Designing a nanobody against a Microvirga phage tail assembly chaperone

The target was a phage tail assembly chaperone from Microvirga: MPRFYDTCAGPIGGLYLPPVAWDVLQRETIQTLAELVDLADRLEQFDGMEPRMAEVIREALVRVAPPEEPTVGEMLLGPWCA

The starting binder was this nanobody, numbered sequentially like the target: EVQLVESGGGVVQPGGSLRLSCAASGFISSILGMYWYRQAAGIERELIASIIGKSITGYVDSVKGRFTISRDNSENTMYLQMNSLRAEDTGLYYCTAVEIDPSDSGFDRTEYWGQGTLVTVSS

This is the structural model for those sequences.
Amino acid sequence: MPRFYDTCAGPIGGLYLPPVAWDVLQRETIQTLAELVDLADRLEQFDGMEPRMAEVIREALVRVAPPEEPTVGEMLLGPWCA
Amino acid sequence: EVQLVESGGGVVQPGGSLRLSCAASGFISSILGMYWYRQAAGIERELIASIIGKSITGYVDSVKGRFTISRDNSENTMYLQMNSLRAEDTGLYYCTAVEIDPSDSGFDRTEYWGQGTLVTVSS
Repeated sequence: MPRFYDTCAGPIGGLYLPPVAWDVLQRETIQTLAELVDLADRLEQFDGMEPRMAEVIREALVRVAPPEEPTVGEMLLGPWCA
Repeated sequence: EVQLVESGGGVVQPGGSLRLSCAASGFISSILGMYWYRQAAGIERELIASIIGKSITGYVDSVKGRFTISRDNSENTMYLQMNSLRAEDTGLYYCTAVEIDPSDSGFDRTEYWGQGTLVTVSS
């Protein structure tokens, strides 16, 4: 199962999500941050989107959005998957 | 150009309530999120509440359960309901918004800041 350290960057810049979350977003053709924000309160409606995964996505959205730079600790927690 | 205007600040007693409003003076086509920051005297400004889209909220621990951030269906007005106010909530409250180009992959963002509204909690 994906862990906290298993998040990775993907097609939507600035987000670090588990690979299974990226798979669901790609399957649902969600390609931009604006699209994801519009759907963020309804993620559980997608096939394959477990409630915990939806919460992980929403938490990532809260962290990527603010105008201030993230802390160094946050940068260390979300490297590229590859 | 778009400007954010805060209102609703004032003087209240401890335990009291205030409702802050933040309205945009123009159209913002794709708001990623809106935020409240607070600055007490002699302290760096801190993020205290976030709303992403219309309903995804986040709070710092010191305000959880007492403050509620929300947005109107009109989309460009945000509120902060502040209950059970304490002396340490005194400060200048700023609203902010982040606009994103809907055709972009997520990194071209425009940030808007208000000038702040003062909240004083004193007995």

All structures and outcomes here were computed, so read every effect on binding as a prediction.

The first trial swapped the binder's leucine 32 to tryptophan, aspartate 104 to glutamine and glutamate 111 to leucine. Leu32 had rested against target Leu33, Val37 and Ala65, Asp104 had grazed Thr32, and Glu111 had met Pro67. The variant scored below the starting design. It had no reliable pose, so contacts could not explain why.

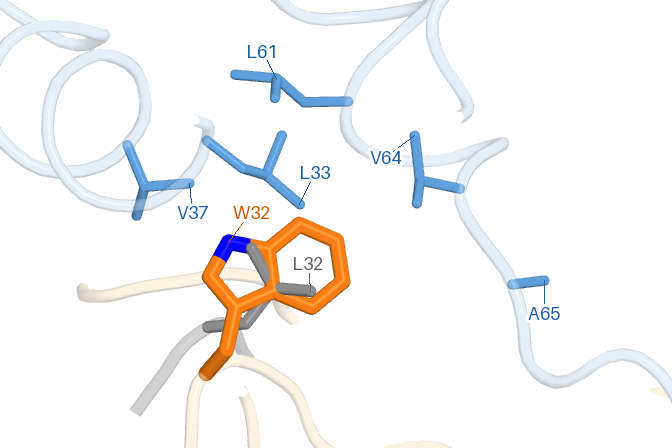
Leucine 32 to tryptophan, old side chain gray and new orange, with target Leu33, Val37, Leu61, Val64 and Ala65 in blue. Here and below, any dashes link polar atoms that lie close in one sampled model; the text counts only contacts that most of the models share.

Next came aspartate 104 to serine alone, in the binder's CDR3 loop, at the edge of target Thr32. The modelled interaction held steady. Serine only grazed Thr32 too, suggesting that the charge mattered little.

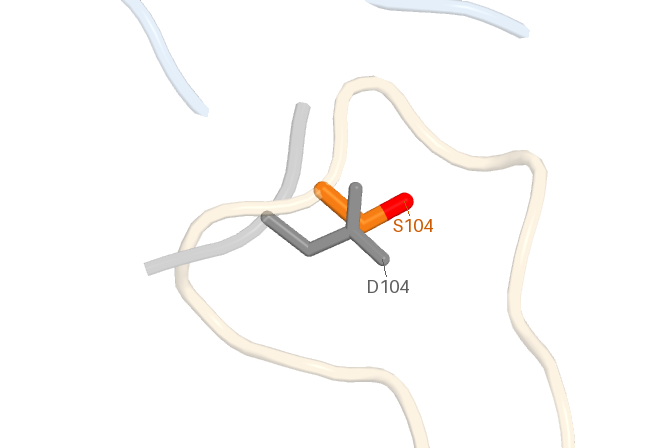
Aspartate 104 to serine, with no target residue near enough to draw.

The third trial swapped CDR3's glycine 106 to leucine and arginine 109 to lysine. The glycine had brushed target Gly13 and Leu33, while the arginine had hydrogen-bonded to the backbone of Val64 and Ala65. This pair scored about level with the start. Leu106 gained a backbone bond to target Gly13 and packing against Gly14, Leu15, Leu33 and Val64, and Lys109 bonded to the backbone from Val64 to Pro66. Binder Ser105 lost its own Gly13 bond, however, so gains and losses may have cancelled.

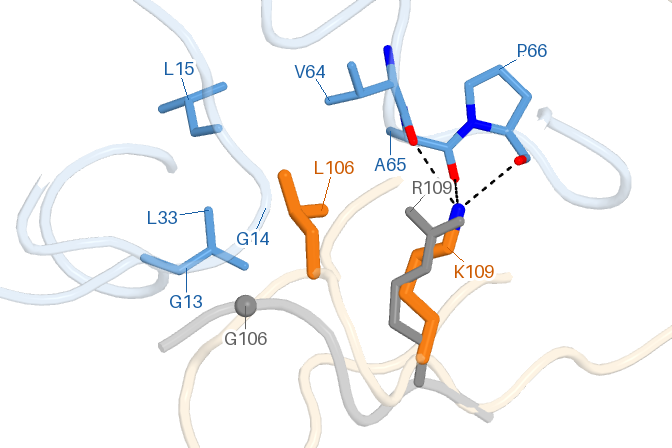
Glycine 106 to leucine and arginine 109 to lysine near target Gly13, Leu33 and Val64, with the old binder laid onto the new pose.

Then binder phenylalanine 107, which lay against target Gly13, went to leucine, and the backbone-bonding arginine 109 to threonine. Predicted binding was essentially unchanged. Leu107 covered target Gly13, Gly14 and Ala65, perhaps compensating for Thr109, which made no lasting contact.

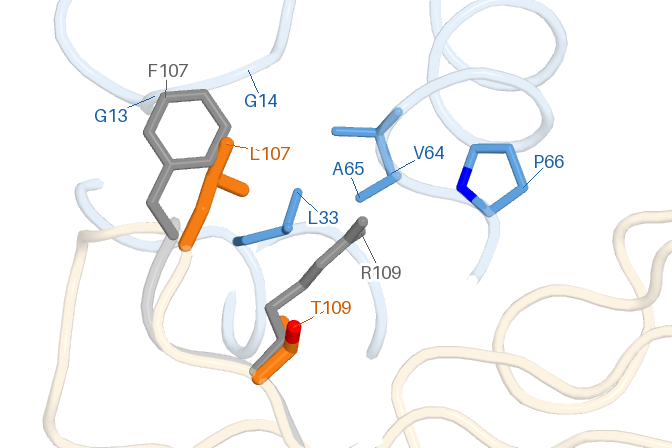
Phenylalanine 107 to leucine and arginine 109 to threonine, with target Gly13, Gly14, Val64 and Ala65.

The fifth trial swapped serine 30 to tyrosine in CDR1, where serine had scarcely reached target Ala34. The modelled interaction got stronger, and this became the running best. Tyr30 lay against Ala34 and hydrogen-bonded to its backbone and to target Asp38. The ring probably helped by covering helix surface beyond serine's reach.

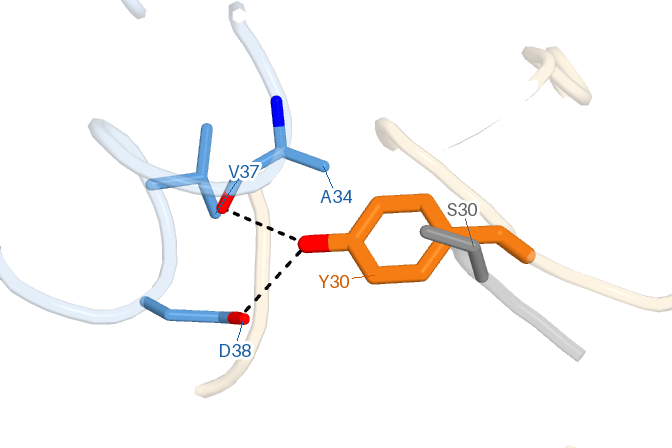
Serine 30 to tyrosine, with target Ala34, Val37 and Asp38.

With Tyr30 carried forward, binder glycine 106 went to arginine and glutamate 111 to aspartate. The glycine had no stable contact, and the glutamate lay against target Pro67. The result scored below the running best. Arg106 found no partner and Asp111 kept Pro67, while Tyr30 lost its hydrogen bonds and binder Ile56 left target Arg58, hinting at a shifted fit.

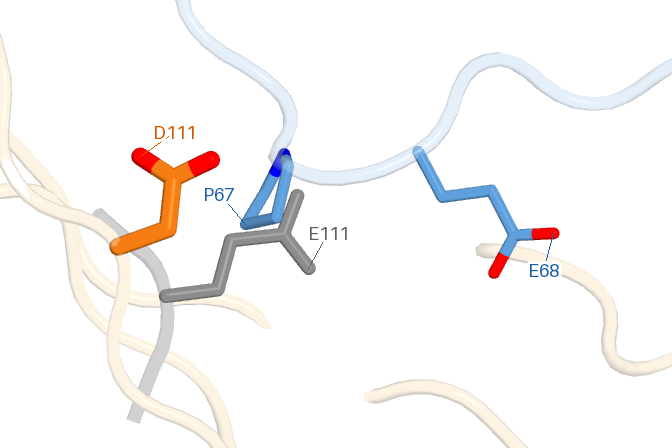
Glutamate 111 to aspartate, with target Pro67 and Glu68.

The seventh trial swapped CDR2's isoleucine 52 to leucine and CDR3's phenylalanine 107 to leucine. The former had touched target Val37, Leu61 and Val62, the latter Gly13 and Gly14. This design was expected to be a weaker binder. Leu52 added target Ala65, but Leu107 kept only Gly13, and binder Ser105 lost its backbone bond there. A looser hold on that loop may have outweighed the extra packing.

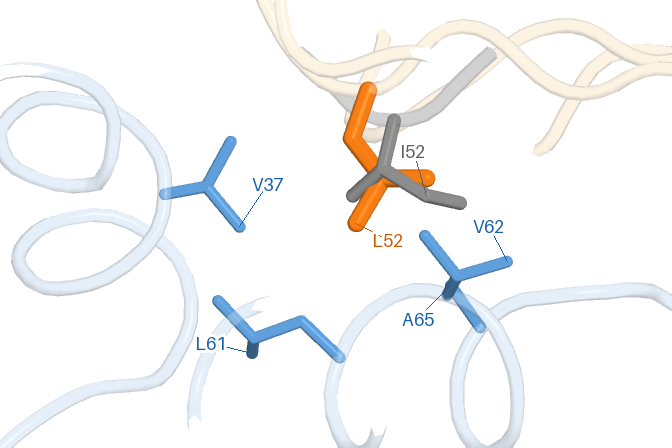
Isoleucine 52 to leucine, with target Val37, Leu61, Val62 and Ala65.

Three binder swaps followed: tyrosine 35 to valine, glycine 53 to tyrosine and aspartate 104 to serine. Tyr35 had pressed against target Pro66 and Pro67, while the others had skimmed Val37 and Thr32, respectively. The variant scored far below the running best and could not be placed reliably. Since Ser104 had been harmless alone, the likely causes were losing the ring against the prolines, crowding at position 53, or both.

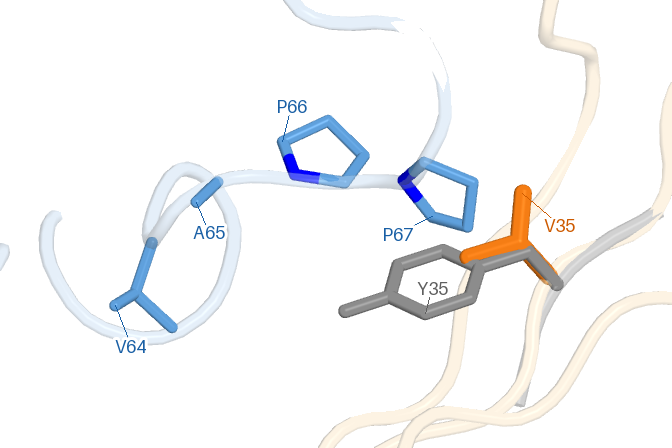
Tyrosine 35 to valine, laid onto the earlier design's pose, with target Pro66 and Pro67.

The ninth trial swapped isoleucine 100 to glutamate, at a CDR3 position in light contact with target Leu33 and Ala34. The modelled interaction got much weaker, and no dependable pose emerged. A carboxylate beside these nonpolar residues would probably shed water without finding a partner.

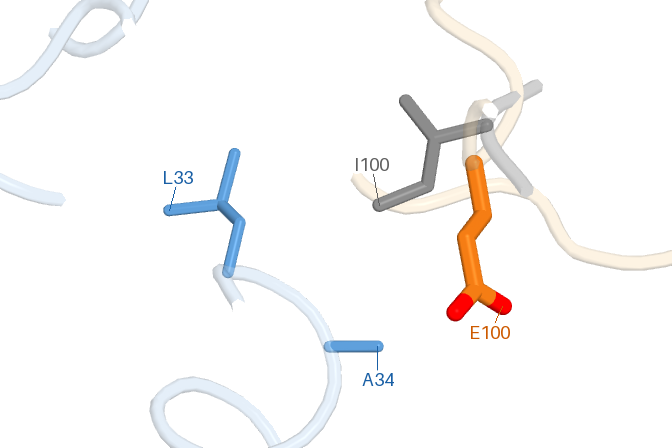
Isoleucine 100 to glutamate, with target Leu33 and Ala34.

Next, binder tyrosine 30 and serine 105 each went to arginine. The tyrosine had engaged target Ala34 and Asp38, and the serine had bonded backbone to backbone with Gly13. A weaker binder was predicted. Arg30 kept the Ala34 contacts and formed a salt bridge with Asp38, and Arg105 kept the Gly13 bond, but CDR3 lost contacts with target Gly14 and Pro66. The new salt bridge was apparently not enough to offset the pair's costs.

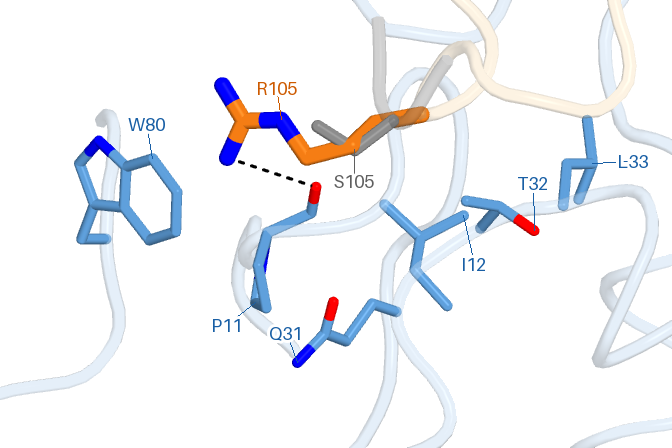
Serine 105 to arginine, with target Pro11, Ile12, Gln31 and Thr32.

The eleventh trial swapped binder tyrosine 30 to isoleucine and arginine 109 to tryptophan. Tyr30 had held target Ala34 and Asp38, and Arg109 the backbone of Ala65 and Pro66. The design fell far below the running best, with no trustworthy pose. Either the missing ring at 30 or the bulk at 109 could have been responsible.

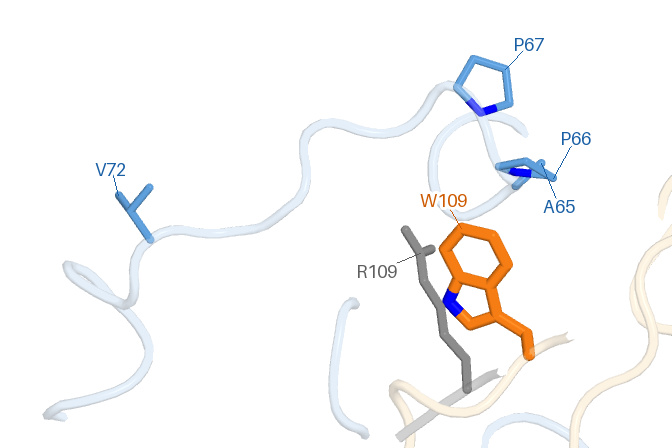
Arginine 109 to tryptophan, with target Ala65, Pro66 and Pro67.

Swapping binder tyrosine 30 to phenylalanine then removed just the hydroxyl from the residue bonded to target Ala34 and Asp38. The two designs scored about the same, and Tyr30 stayed. Phe30 lay against target Ala34, Val37 and Asp38 without hydrogen bonds, suggesting that the ring supplied most of the benefit.

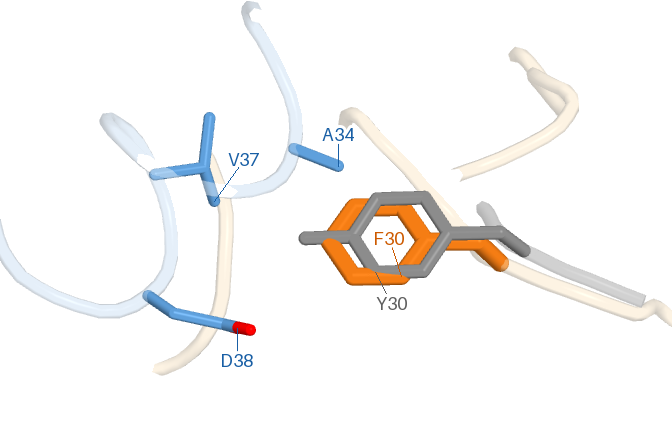
Tyrosine 30 to phenylalanine, with target Ala34, Val37 and Asp38.

The thirteenth trial swapped binder isoleucine 56 to aspartate and aspartate 104 to isoleucine. Ile56, in CDR2, had leaned on target Ala40 and Arg58, while Asp104 had hardly met Thr32. The variant was expected to be a much weaker binder, and its pose was uncertain. Despite the nearby arginine, aspartate may have been a poor substitute for nonpolar packing, though neither swap was tested alone.

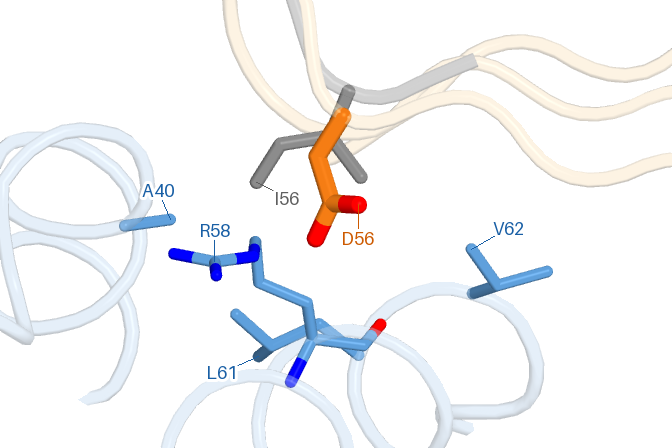
Isoleucine 56 to aspartate, with target Ala40 and Arg58.

Then came binder leucine 32 to tyrosine, phenylalanine 107 to leucine and arginine 109 to lysine. On the target, the first had touched Leu33, the second Gly13 and Gly14, and the third Ala65 and Pro66. This scored above the running best, and all three were kept. Tyr32 nestled among target Leu33, Val37, Leu61 and Val64 and hydrogen-bonded to Leu61's backbone. Leu107 moved to target Val64 and Ala65, while Lys109 bonded to Pro66's backbone. Tyrosine's bridging of two helices was a plausible contributor, but the gain belonged to the combination.

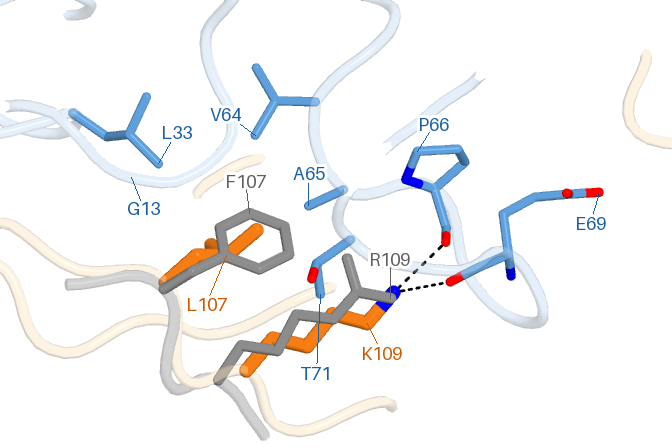
Phenylalanine 107 to leucine and arginine 109 to lysine, with target Gly13, Val64, Ala65 and Pro66.

The fifteenth trial swapped binder glycine 58 to alanine and aspartate 104 to serine, residues that had only brushed target Val62 and Thr32, respectively. The modelled interaction got stronger, and both were carried forward. Ala58 now sat against Val62, while Ser104 stayed peripheral. Because the serine had made no difference earlier, the added methyl group was the likelier cause.

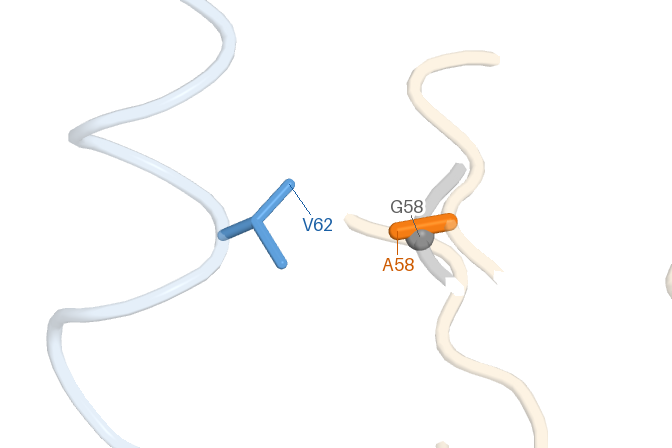
Glycine 58 to alanine, with target Val62.

Next, binder tyrosine 30, still engaging target Ala34 and Asp38, went to serine, and glutamate 111, against target Pro67, to aspartate. The pair scored far below the running best. Ser30 had no stable contact. Asp111 kept Pro67 and bonded to target Glu68's backbone, but sat near its negative charge. Lost ring packing and repulsion may both have contributed.

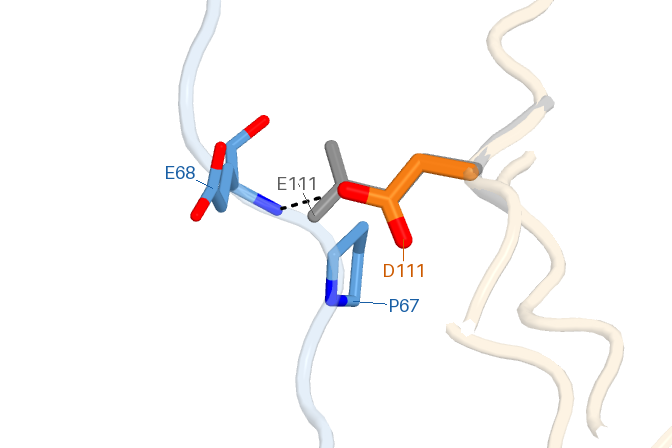
Glutamate 111 to aspartate near target Pro67 and Glu68, with the old binder laid onto the new pose.

The seventeenth trial swapped binder serine 50 to phenylalanine and lysine 109 to aspartate. The serine had skimmed target Val62, and the lysine by now only grazed Ala65 and Pro66. Predicted binding weakened. Phe50 met Val62 while binder Ala58 lost it, suggesting competition for space. Asp109 just brushed Ala65, where an acid would probably suit the backbone carbonyls poorly.

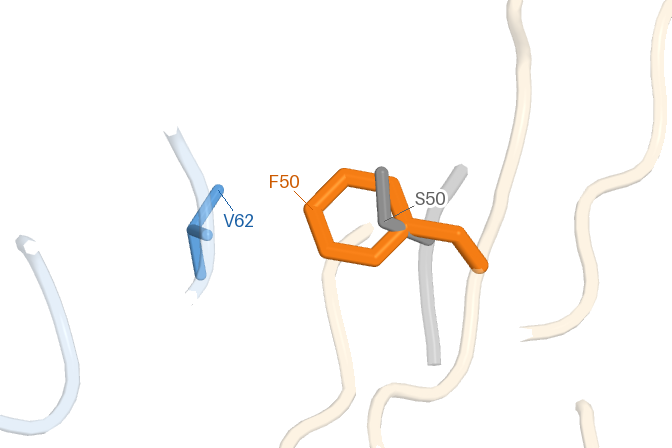
Serine 50 to phenylalanine, with target Val62.

The overall best came from the fifteenth trial, carried Tyr30, Tyr32, Ala58, Ser104, Leu107 and Lys109, and scored far above the start, with a confidently modelled interface: EVQLVESGGGVVQPGGSLRLSCAASGFISYIYGMYWYRQAAGIERELIASIIGKSITAYVDSVKGRFTISRDNSENTMYLQMNSLRAEDTGLYYCTAVEIDPSSSGLDKTEYWGQGTLVTVSS

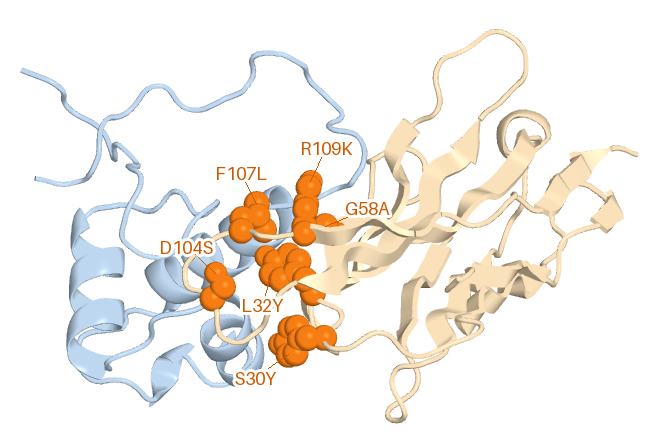
The final complex, target pale blue and binder pale orange, with side chains that differ from the start as orange spheres.

So what did this target want? Along its helices, the predictions favored an aromatic ring at binder position 30, against Ala34, and a tyrosine at 32, between Leu33 and Leu61, the latter tested only with Leu107 and Lys109. They favored nonpolar support from binder Ile52, Ile56 and Ile100, and a small Ala58 against target Val62. Binder Tyr35, Tyr37, Val98, Glu111 and Trp113 surrounded target Pro67, binder Arg45 paired with target Glu68, and the backbone of binder Ser105 held target Gly13. The clearest thing to avoid was an acid at binder position 100. With less certainty, because the swaps came in groups, the predictions also disfavored aspartate at 56, 109 or 111, tryptophan at 32 or 109, large rings at 50 or 53, and losing the rings at 30 or 35.